Target, a GNAT family N-acetyltransferase from *Enterococcus* (the sequence may be one domain of it): MNILTSERLIYRPNEMKDLETLVKLCNEKTYRRWFYFLPKLNEKRGKAQIEKNGKLWRGVIDITKDQYAFAIEEKCSGNLVGSVEVSKYHGKKRLKHFEVGYYIGEDYQNKGYATEAVNQVIDWVKPYLEEAQEELRIFGKVEHKNYASCRVLEKAGFKQVRKTLLCQIYERRLN

Starting binder, a 75-residue minibinder: GPEETIKIIDEIYEIAKKNYEEKDFSNDPEMKKAYKELLDRLENMQKIAKEGGPEVFDDEGRYKALKEVKEAVKN

Backbone model:
């Protein structure tokens, strides 16, 4: 079982008890605005997502083939507050680099949780990158006008390295 | 509604495809990659809507975001 902790947060595989809150988080106004390219989540899709995540975490960890997402639980309340993930794989295409992604629920924003989570998942992935002889750097893509996400990545030690058609590209070197 | 959201996805796709095929990216290979990524994203959205119904993307937040994407590809 892969369980991590940081100052205020617990990081774990999704569990079926998460289902109702997961559906709520993935349908929040902020989520819909910035993850517009992902379909609405209902109980059926949520259950399938939790089952897929659980199967992945019970397997052998291979960060070069799979994307690894942690559910984020707040220590003080026990509430599911979001997710953080790292991946090299995106659908049917292999990325040439690793990317971090995250979402923190609207009720839990502006507490530094996103920055805390990004730092924790980077600490977790670094030894796997070293073992796989991968480059020790990670990227974050931020949609234009998502200034809150820009600040999160900057606080997590990322630097803006490029602007594209829709996104600002951030990089953090891990060595 | 659902029809409006699918219509704007299709409109963005056609504009982005035309730009991807017709624009000269010799001096901006990163912009070419950005168009390809957008096309791949839109194709995936079209596939999901065809399989699961158009309502899976139908909400104000997504529509607002798609309108901004449409303006970006028009320029």
């Amino acid at each position: 079982m892969n369980i991590l902790t940081s100052e205020r947060l617990i990081y774990r595989p999704n569990e079926m008890k998460d289902l109702e809150t997961l559906v709520k988080l993935c349908n929040e106004k902020t989520y819909r605005r910035w993850f517009y390219f992902l379909p609405k989540l209902n109980e059926k899709r949520g259950k399938a997502q939790i089952e897929k995540n659980g199967k992945l975490w019970r397997g052998v960890i291979d960060i070069t083939k799979d994307q690894y997402a942690f559910a984020i639980e707040e220590k003080c309340s026990g509430n599911l507050v979001g997710s953080v993930e790292v991946s090299k794989y995106h659908g049917k295409k292999r990325l040439k680099h690793f990317e971090v992604g995250y979402y923190i629920g609207e009720d839990y924003q502006n507490k530094g949780y996103a920055t805390e989570a990004v730092n924790q998942v980077i600490d977790w992935v670094k030894p796997y990158l070293e073992e796989a002889q991968e480059e020790l750097r990670i990227f974050g893509k931020v949609e234009h006008k998502n200034y809150a996400s820009c600040r999160v990545l900057e606080k997590a030690g990322f630097k803006q390295v490029r602007k594209t058609l829709l996104c600002q590209i951030y990089e953090r070197r891990l060595n | 509604g659902p029809e409006e959201t699918i219509k704007i996805i299709d409109e963005i796709y056609e504009i982005a495809k035309k730009n991807y095929e017709e624009k000269d990216f010799s001096n901006d290979p990163e912009m070419k990659k950005a168009y390809k990524e957008l096309l791949d994203r839109l194709e995936n959205m079209q596939k999901i809507a065809k399989e699961g119904g158009p309502e899976v993307f139908d909400d104000e937040g997504r529509y607002k975001a798609l309108k901004e994407v449409k303006e970006a590809v028009k320029n």

Nothing here was measured in a lab: a structure prediction model supplies the poses, and its own score for the interface decides how each change is called. Whether any of these designs really binds is unknown.

GNAT enzymes transfer an acetyl group from acetyl-CoA to an amine. The patch of interest combines positive charge (target R32, R33, R45, K141, K145 and R162) with a greasy, partly aromatic loop (target Y36, F37, L38 and P39) and a second loop at target T164, L165 and L166.

In the starting pose, the binder meets this patch with two helices and the loop between them. On helix 2, E30 and E37 pair with target R162 and K141, while M31, Y35, L38, M45 and I48 cover hydrophobic side chains. In the loop, V56 and F57 sit against the target's 37–39 stretch and D59 pairs with target R32. On helix 3, A65, L66 and V69 lie along target Y36, and E68 pairs with target R33.

Each variant below is compared with the template, meaning the best design so far. Here that is the starting binder.

### Variant 1: L38→Y and K64→V

Binder L38, on helix 2, rests against target L166. K64, on helix 3, has no lasting contact with the target.

Predicted binding of the target by this binder after both swaps deteriorates sharply. The model no longer settles on a trustworthy pose, so there are no new contacts to read. Tyrosine is bulkier and more polar than leucine, which may suit the spot beside L166 poorly, but K64→V could also contribute. The template stays as it was.

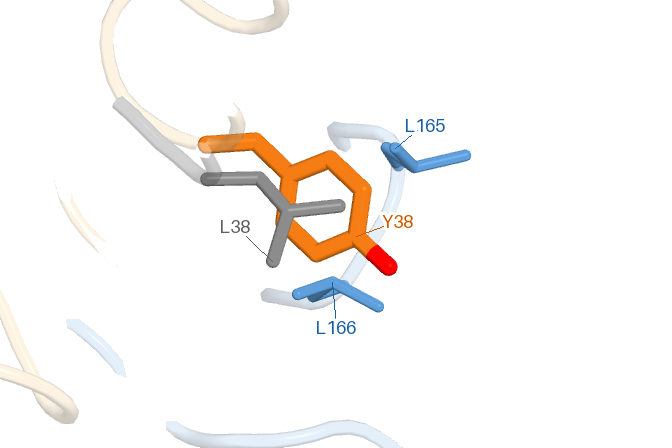
L38→Y near target L165 and L166, laid onto the earlier design's pose, with the old side chain gray, the new one orange and the target blue. The close-ups each come from a single predicted structure, whose polar contacts are dashed; the discussion ignores those that don't recur across predictions.

### Variant 2: K36→Y and R62→L

Binder K36, on helix 2, makes no lasting contact. R62, at the start of helix 3, lies against target R32 and Y36, and its side chain hydrogen-bonds to the backbone of target Y36 and L38. It also brings positive charge close to R32.

Should both swaps be made, recognition of the target is predicted to deteriorate sharply. Again no reliable pose emerges. Leucine cannot make the arginine's hydrogen bonds, which may matter, though the pair leaves the cause open. The template is unchanged.

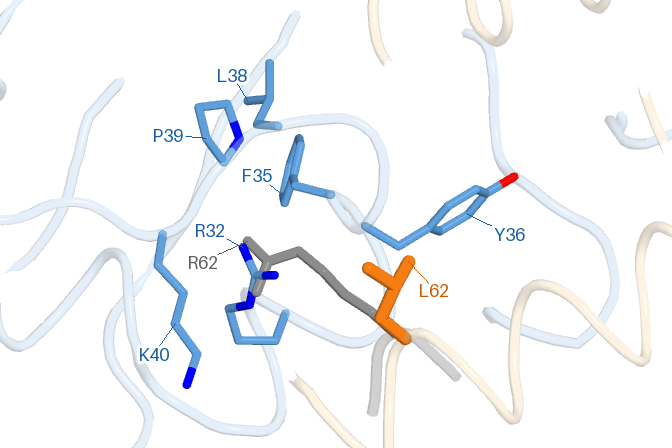
R62→L, shown with target R32, Y36 and L38.

### Variant 3: R41→N and F57→Y

Binder R41, on helix 2, hydrogen-bonds to target Y36, lies against F37 and forms a salt bridge with E143. F57, in the loop, covers target F37, L38 and P39.

Swapping R41→N and F57→Y together probably makes no difference to binding. N41 keeps only the F37 contact. Y57 stays on L38 and P39, and its side chain gains a hydrogen bond to the backbone of F37. Binder L38 now also reaches F37, while the backbone bond from E55 to K40 disappears. Tyrosine keeps the aromatic ring and adds a polar group, which may offset what N41 gives up. Neither swap is carried forward.

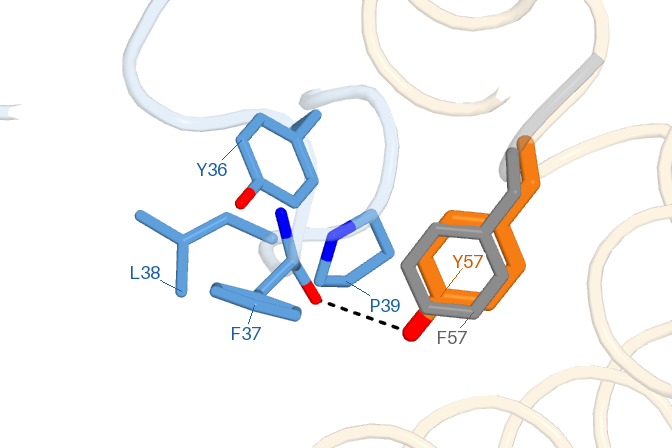
F57→Y beside target F37, L38 and P39.

### Variant 4: R41→I and M45→D

R41 has the contacts just described. Binder M45, one helical turn further on, rests against target F37.

Predicted binding of the target by this binder after these swaps deteriorates sharply, and the pose cannot be trusted. N41 gave up the same salt bridge without clear cost, so the likelier problem is aspartate's negative charge facing the hydrophobic F37. I41 is not cleared, however. The template stands.

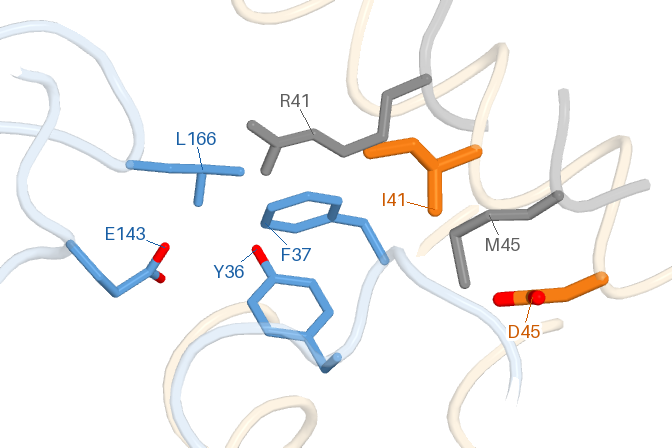
R41→I and M45→D, with target Y36, F37 and E143.

### Variant 5: D59→S and R62→L

Binder D59, in the loop, forms a salt bridge with target R32. R62 touches R32 and Y36 and hydrogen-bonds to the backbone of Y36 and L38.

Should D59→S and R62→L be made, recognition of the target is expected to deteriorate, plainly but not drastically. S59 only grazes R32, and L62 keeps just the Y36 contact. Serine carries no charge to pair with an arginine, which probably contributes. The template is kept.

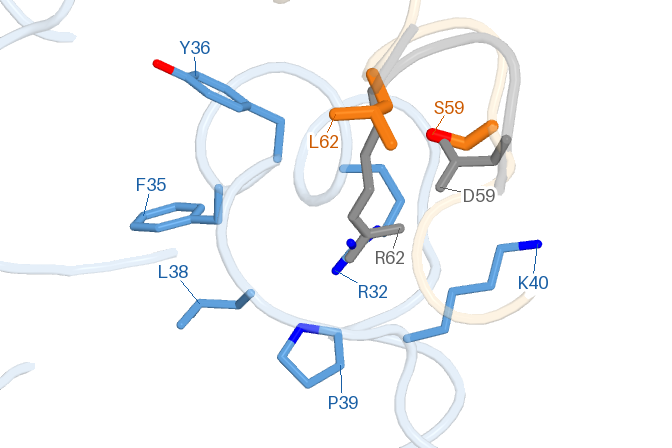
R62→L and D59→S around target R32, Y36 and L38.

### Variant 6: R41→F and R62→Y

Both arginines are as before: R41 on target Y36, F37 and E143, and R62 on target R32, Y36 and L38.

Exchanging both arginines for aromatic residues probably impairs binding severely. No dependable pose results. Two positive charges go at once, along with the bonds they made, but without a pose the contacts cannot say which loss matters. The template remains.

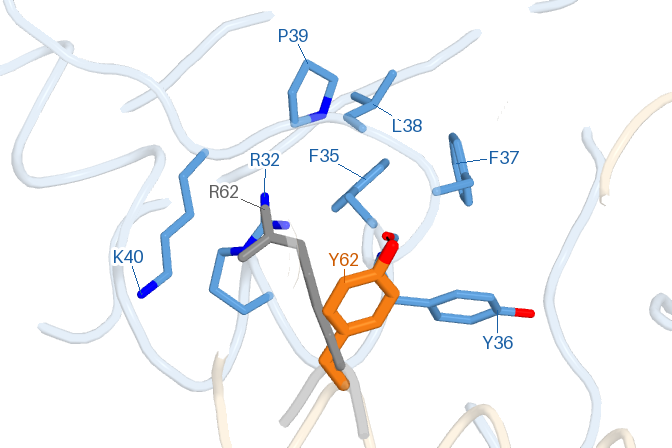
R62→Y, shown with target R32, Y36, F37 and L38.

### Variant 7: Y35→M and V69→T

Binder Y35, on helix 2, rests against target L165. V69, on helix 3, fits against target Y36 and L166.

Predicted binding of the target by this binder after the two swaps deteriorates to a plain degree. M35 still meets L165, but T69 only skims Y36 and L166, and E55 loses its backbone bond to K40. Threonine is more polar than valine, which may suit L166 less well. The template does not change.

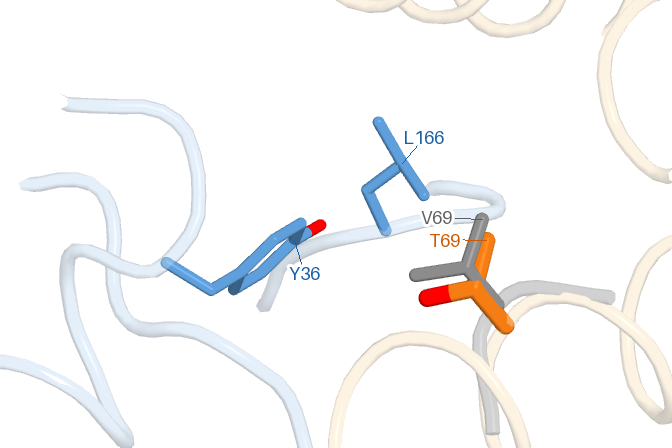
V69→T beside target Y36 and L166.

### Variant 8: V56→Q and D58→W

Binder V56, in the loop, touches target P39 and shares a backbone-to-backbone hydrogen bond with K40. D58 also bonds to K40 through its backbone.

Should these swaps be made, recognition of the target will, by prediction, continue essentially unaltered. Q56 keeps the K40 bond, loses P39 and gains a hydrogen bond to R45. W58 keeps its backbone bond, while E55 loses its own. Backbone bonds can survive a change of side chain, which may explain the tolerance. Neither swap is adopted.

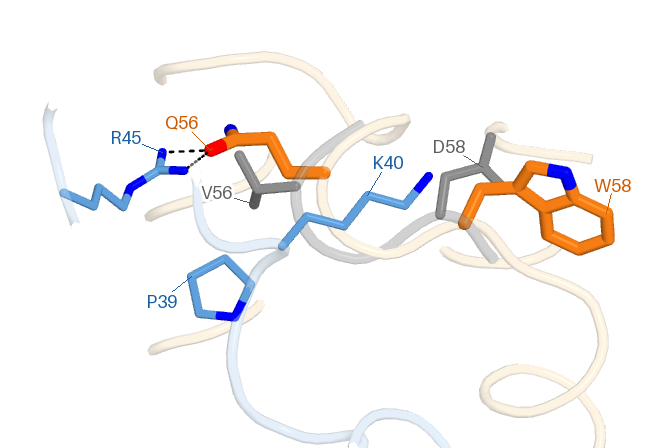
V56→Q and D58→W near target P39, K40 and R45.

### Variant 9: R41→Y and L66→M

R41 still bridges to target E143, hydrogen-bonds to Y36 and covers F37. Binder L66, on helix 3, lies against target Y36.

R41→Y with L66→M probably makes no difference to binding. Y41 retains only F37, and M66 stays on Y36. Binder E37 gains a hydrogen bond to target Y89, while binder L38 leaves L166, E55 loses K40 and D59 loses its salt bridge with R32. Methionine is hydrophobic like leucine, so the Y36 contact plausibly carries over. The template is retained.

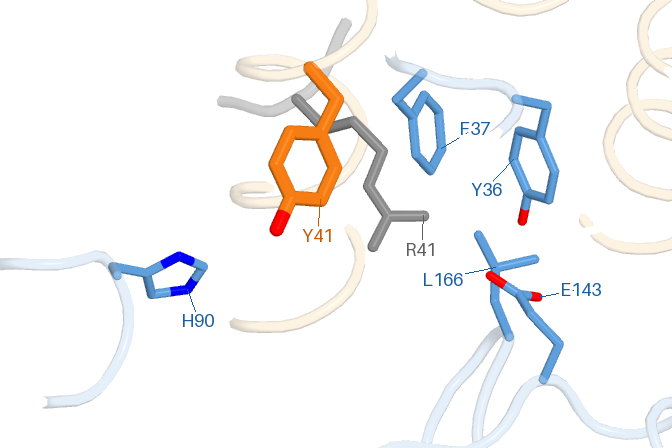
R41→Y, shown with target Y36, F37 and E143.

### Variant 10: A34→E and R62→V

Binder A34, on helix 2, only brushes target T164 and L165. R62 has the contacts and the nearby like charge already described.

Predicted binding of the target by this binder after A34→E and R62→V improves clearly. E34 forms a salt bridge with R162, touches T164 and hydrogen-bonds to the backbone of L165. V62 keeps R32 and Y36 without the arginine's hydrogen bonds. E68 gains a salt bridge with K145, whereas E55 loses K40 and D59 its salt bridge with R32. A negative charge facing R162 is a likely source of the gain, though V62 arrived with it. Both swaps are carried forward, giving a new template.

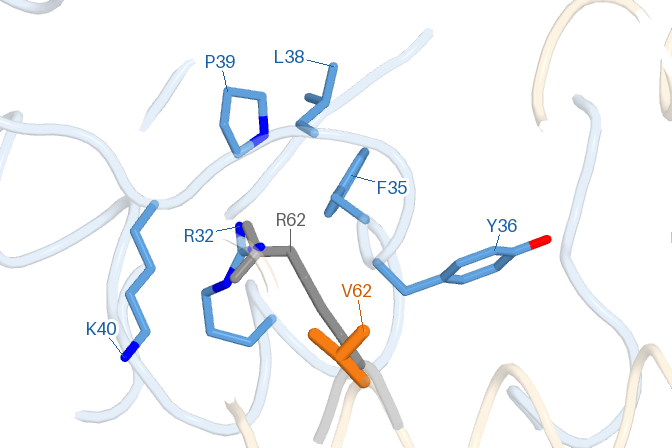
R62→V beside target R32, Y36 and L38.

### Variant 11: E34→D and D58→W

E34 now pairs with target R162, touches T164 and bonds to the backbone of L165. D58 bonds to K40 through its backbone.

Should both swaps be made, recognition of the target will, by prediction, stay much the same. D34 keeps R162 and T164 but loses the L165 bond, and W58 keeps K40. Aspartate is shorter than glutamate but carries the same charge, which fits the surviving salt bridge. The template keeps E34 and D58.

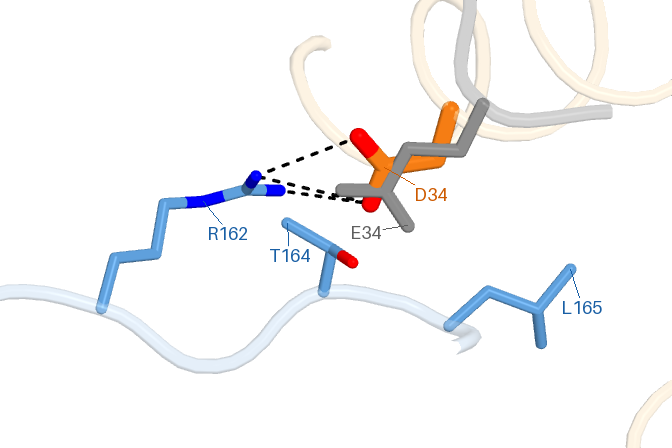
E34→D with target R162, T164 and L165.

### Variant 12: V69→M and V73→H

In the current template, V69 rests on target L166, and V73, further along helix 3, just grazes L165.

V69→M and V73→H together probably impair binding, by a plain margin. M69 shifts to Y36 and leaves L166, while H73 still only grazes L165. E30 gains a salt bridge with R162 and R41 meets L166, but F57 loses P39 and E68 loses K145. With gains and losses this mixed, the contacts do not settle the cause. The template holds.

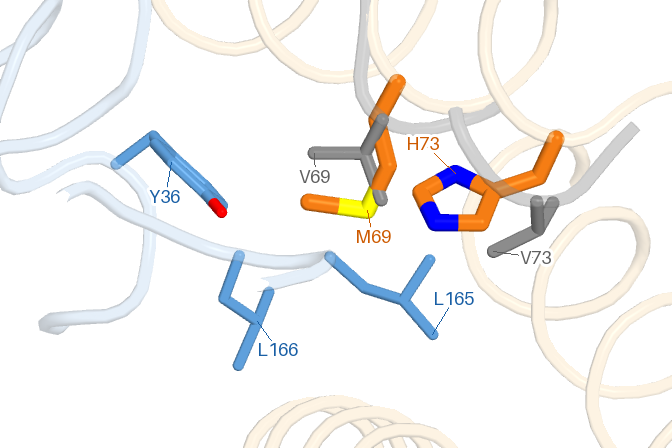
V69→M and V73→H near target Y36, L165 and L166.

### Variant 13: G52→S and F57→Y

Binder G52, at the end of helix 2, has no lasting contact. F57 covers target F37, L38 and P39.

Predicted binding of the target by this binder after G52→S and F57→Y improves clearly. S52 skims R45. Y57 keeps all three contacts and adds a side-chain hydrogen bond to the backbone of F37. The backbone of V56 gains a bond to R32, while R41 leaves Y36 and D58 loses K40. The tyrosine's added polar group probably helps, but S52 may share the credit. Both swaps join the template.

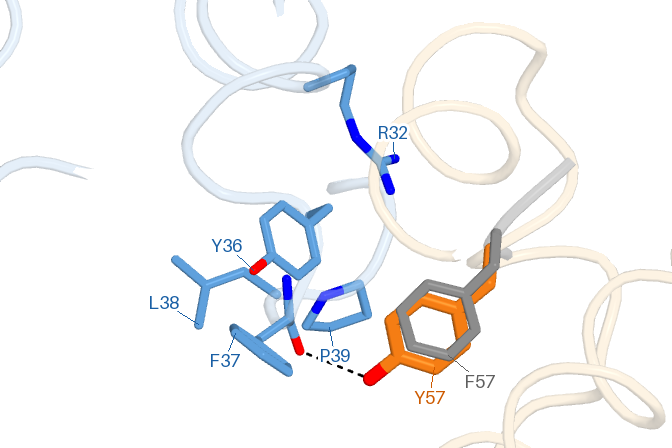
F57→Y, shown with target R32, F37, L38 and P39.

### Variant 14: Y35→E and Y57→N

Y35 rests against target L165. Y57 covers F37, L38 and P39 and bonds to the backbone of F37.

Should these swaps be made, recognition of the target is predicted to deteriorate sharply, with no pose worth reading. Both remove an aromatic ring from a hydrophobic contact, and E35 also sets a charge near L165. Either could be responsible. The template is untouched.

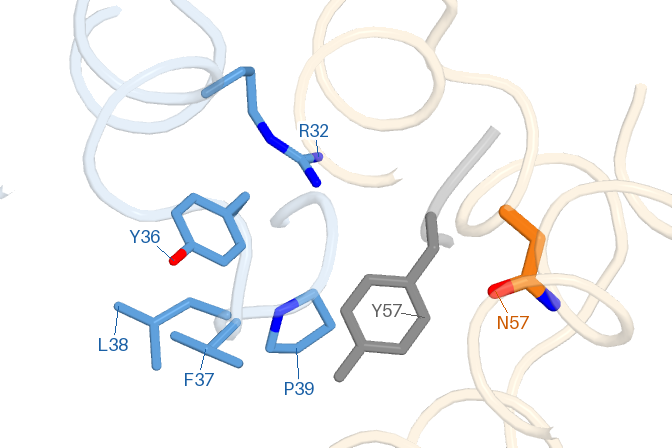
Y57→N near target F37, L38 and P39, laid onto the earlier design's pose.

### Variant 15: V62→R and V73→L

V62 touches target R32 and Y36, and V73 grazes L165.

V62→R with V73→L probably impairs binding severely. R62 regains its side-chain bonds to the backbone of Y36 and L38, and L73 now rests on L165. D58 recovers K40 and D59 its salt bridge with R32, but V56 loses R32 and Y57 loses F37. The swap returns a positive charge to an arginine-rich patch, a possible cost, yet the contacts alone do not explain so large a drop. The template stays.

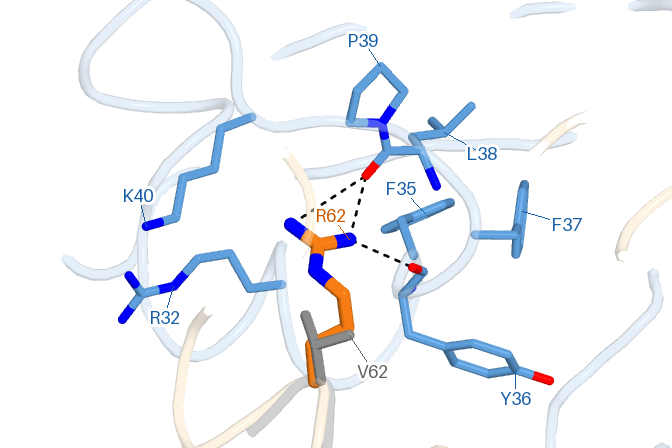
V62→R with target R32, Y36 and L38.

### The best design

The best design is the template from variant 13. It differs from the start by A34→E, G52→S, F57→Y and R62→V, and is predicted to bind far better.

Final binder: GPEETIKIIDEIYEIAKKNYEEKDFSNDPEMKKEYKELLDRLENMQKIAKESGPEVYDDEGVYKALKEVKEAVKN

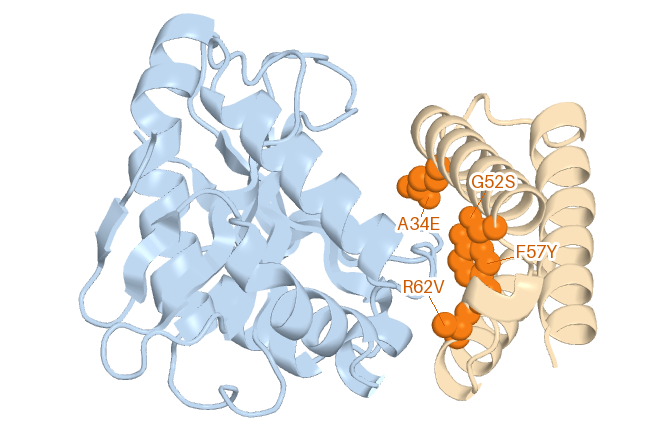
The whole final complex, with the target pale blue, the binder pale orange and the side chains that differ from the start as orange spheres.

### What this target wants

The predictions favor acidic side chains facing the target's basic ones. Position 34 is the clearest case: glutamate or aspartate there pairs with R162. E37 and E68 fill similar roles opposite K141, R33 and K145, though neither was varied. D59 is less certain, since its salt bridge with R32 was absent from an improved design.

The target's 36–39 loop favors hydrophobic and aromatic partners. At position 57, tyrosine keeps the ring and adds a hydrogen bond; it was neutral in one pair and part of a gain in another, while asparagine appeared in a steep loss. Position 45 probably should not carry a negative charge against F37. Position 69 favors valine over threonine or methionine, and position 66 accepts leucine or methionine.

Position 41 is tolerant but not indifferent: asparagine and tyrosine were neutral in their pairs, while isoleucine and phenylalanine appeared in large losses. At position 62, valine is favored alongside E34, but leucine, tyrosine and a return to arginine all came in losing pairs, so neither charge nor greasiness alone explains it. Near L165 and L166, avoid putting charge at position 35 or tyrosine at position 38. Most of these swaps were tried in pairs, so each lesson is a lead to test singly.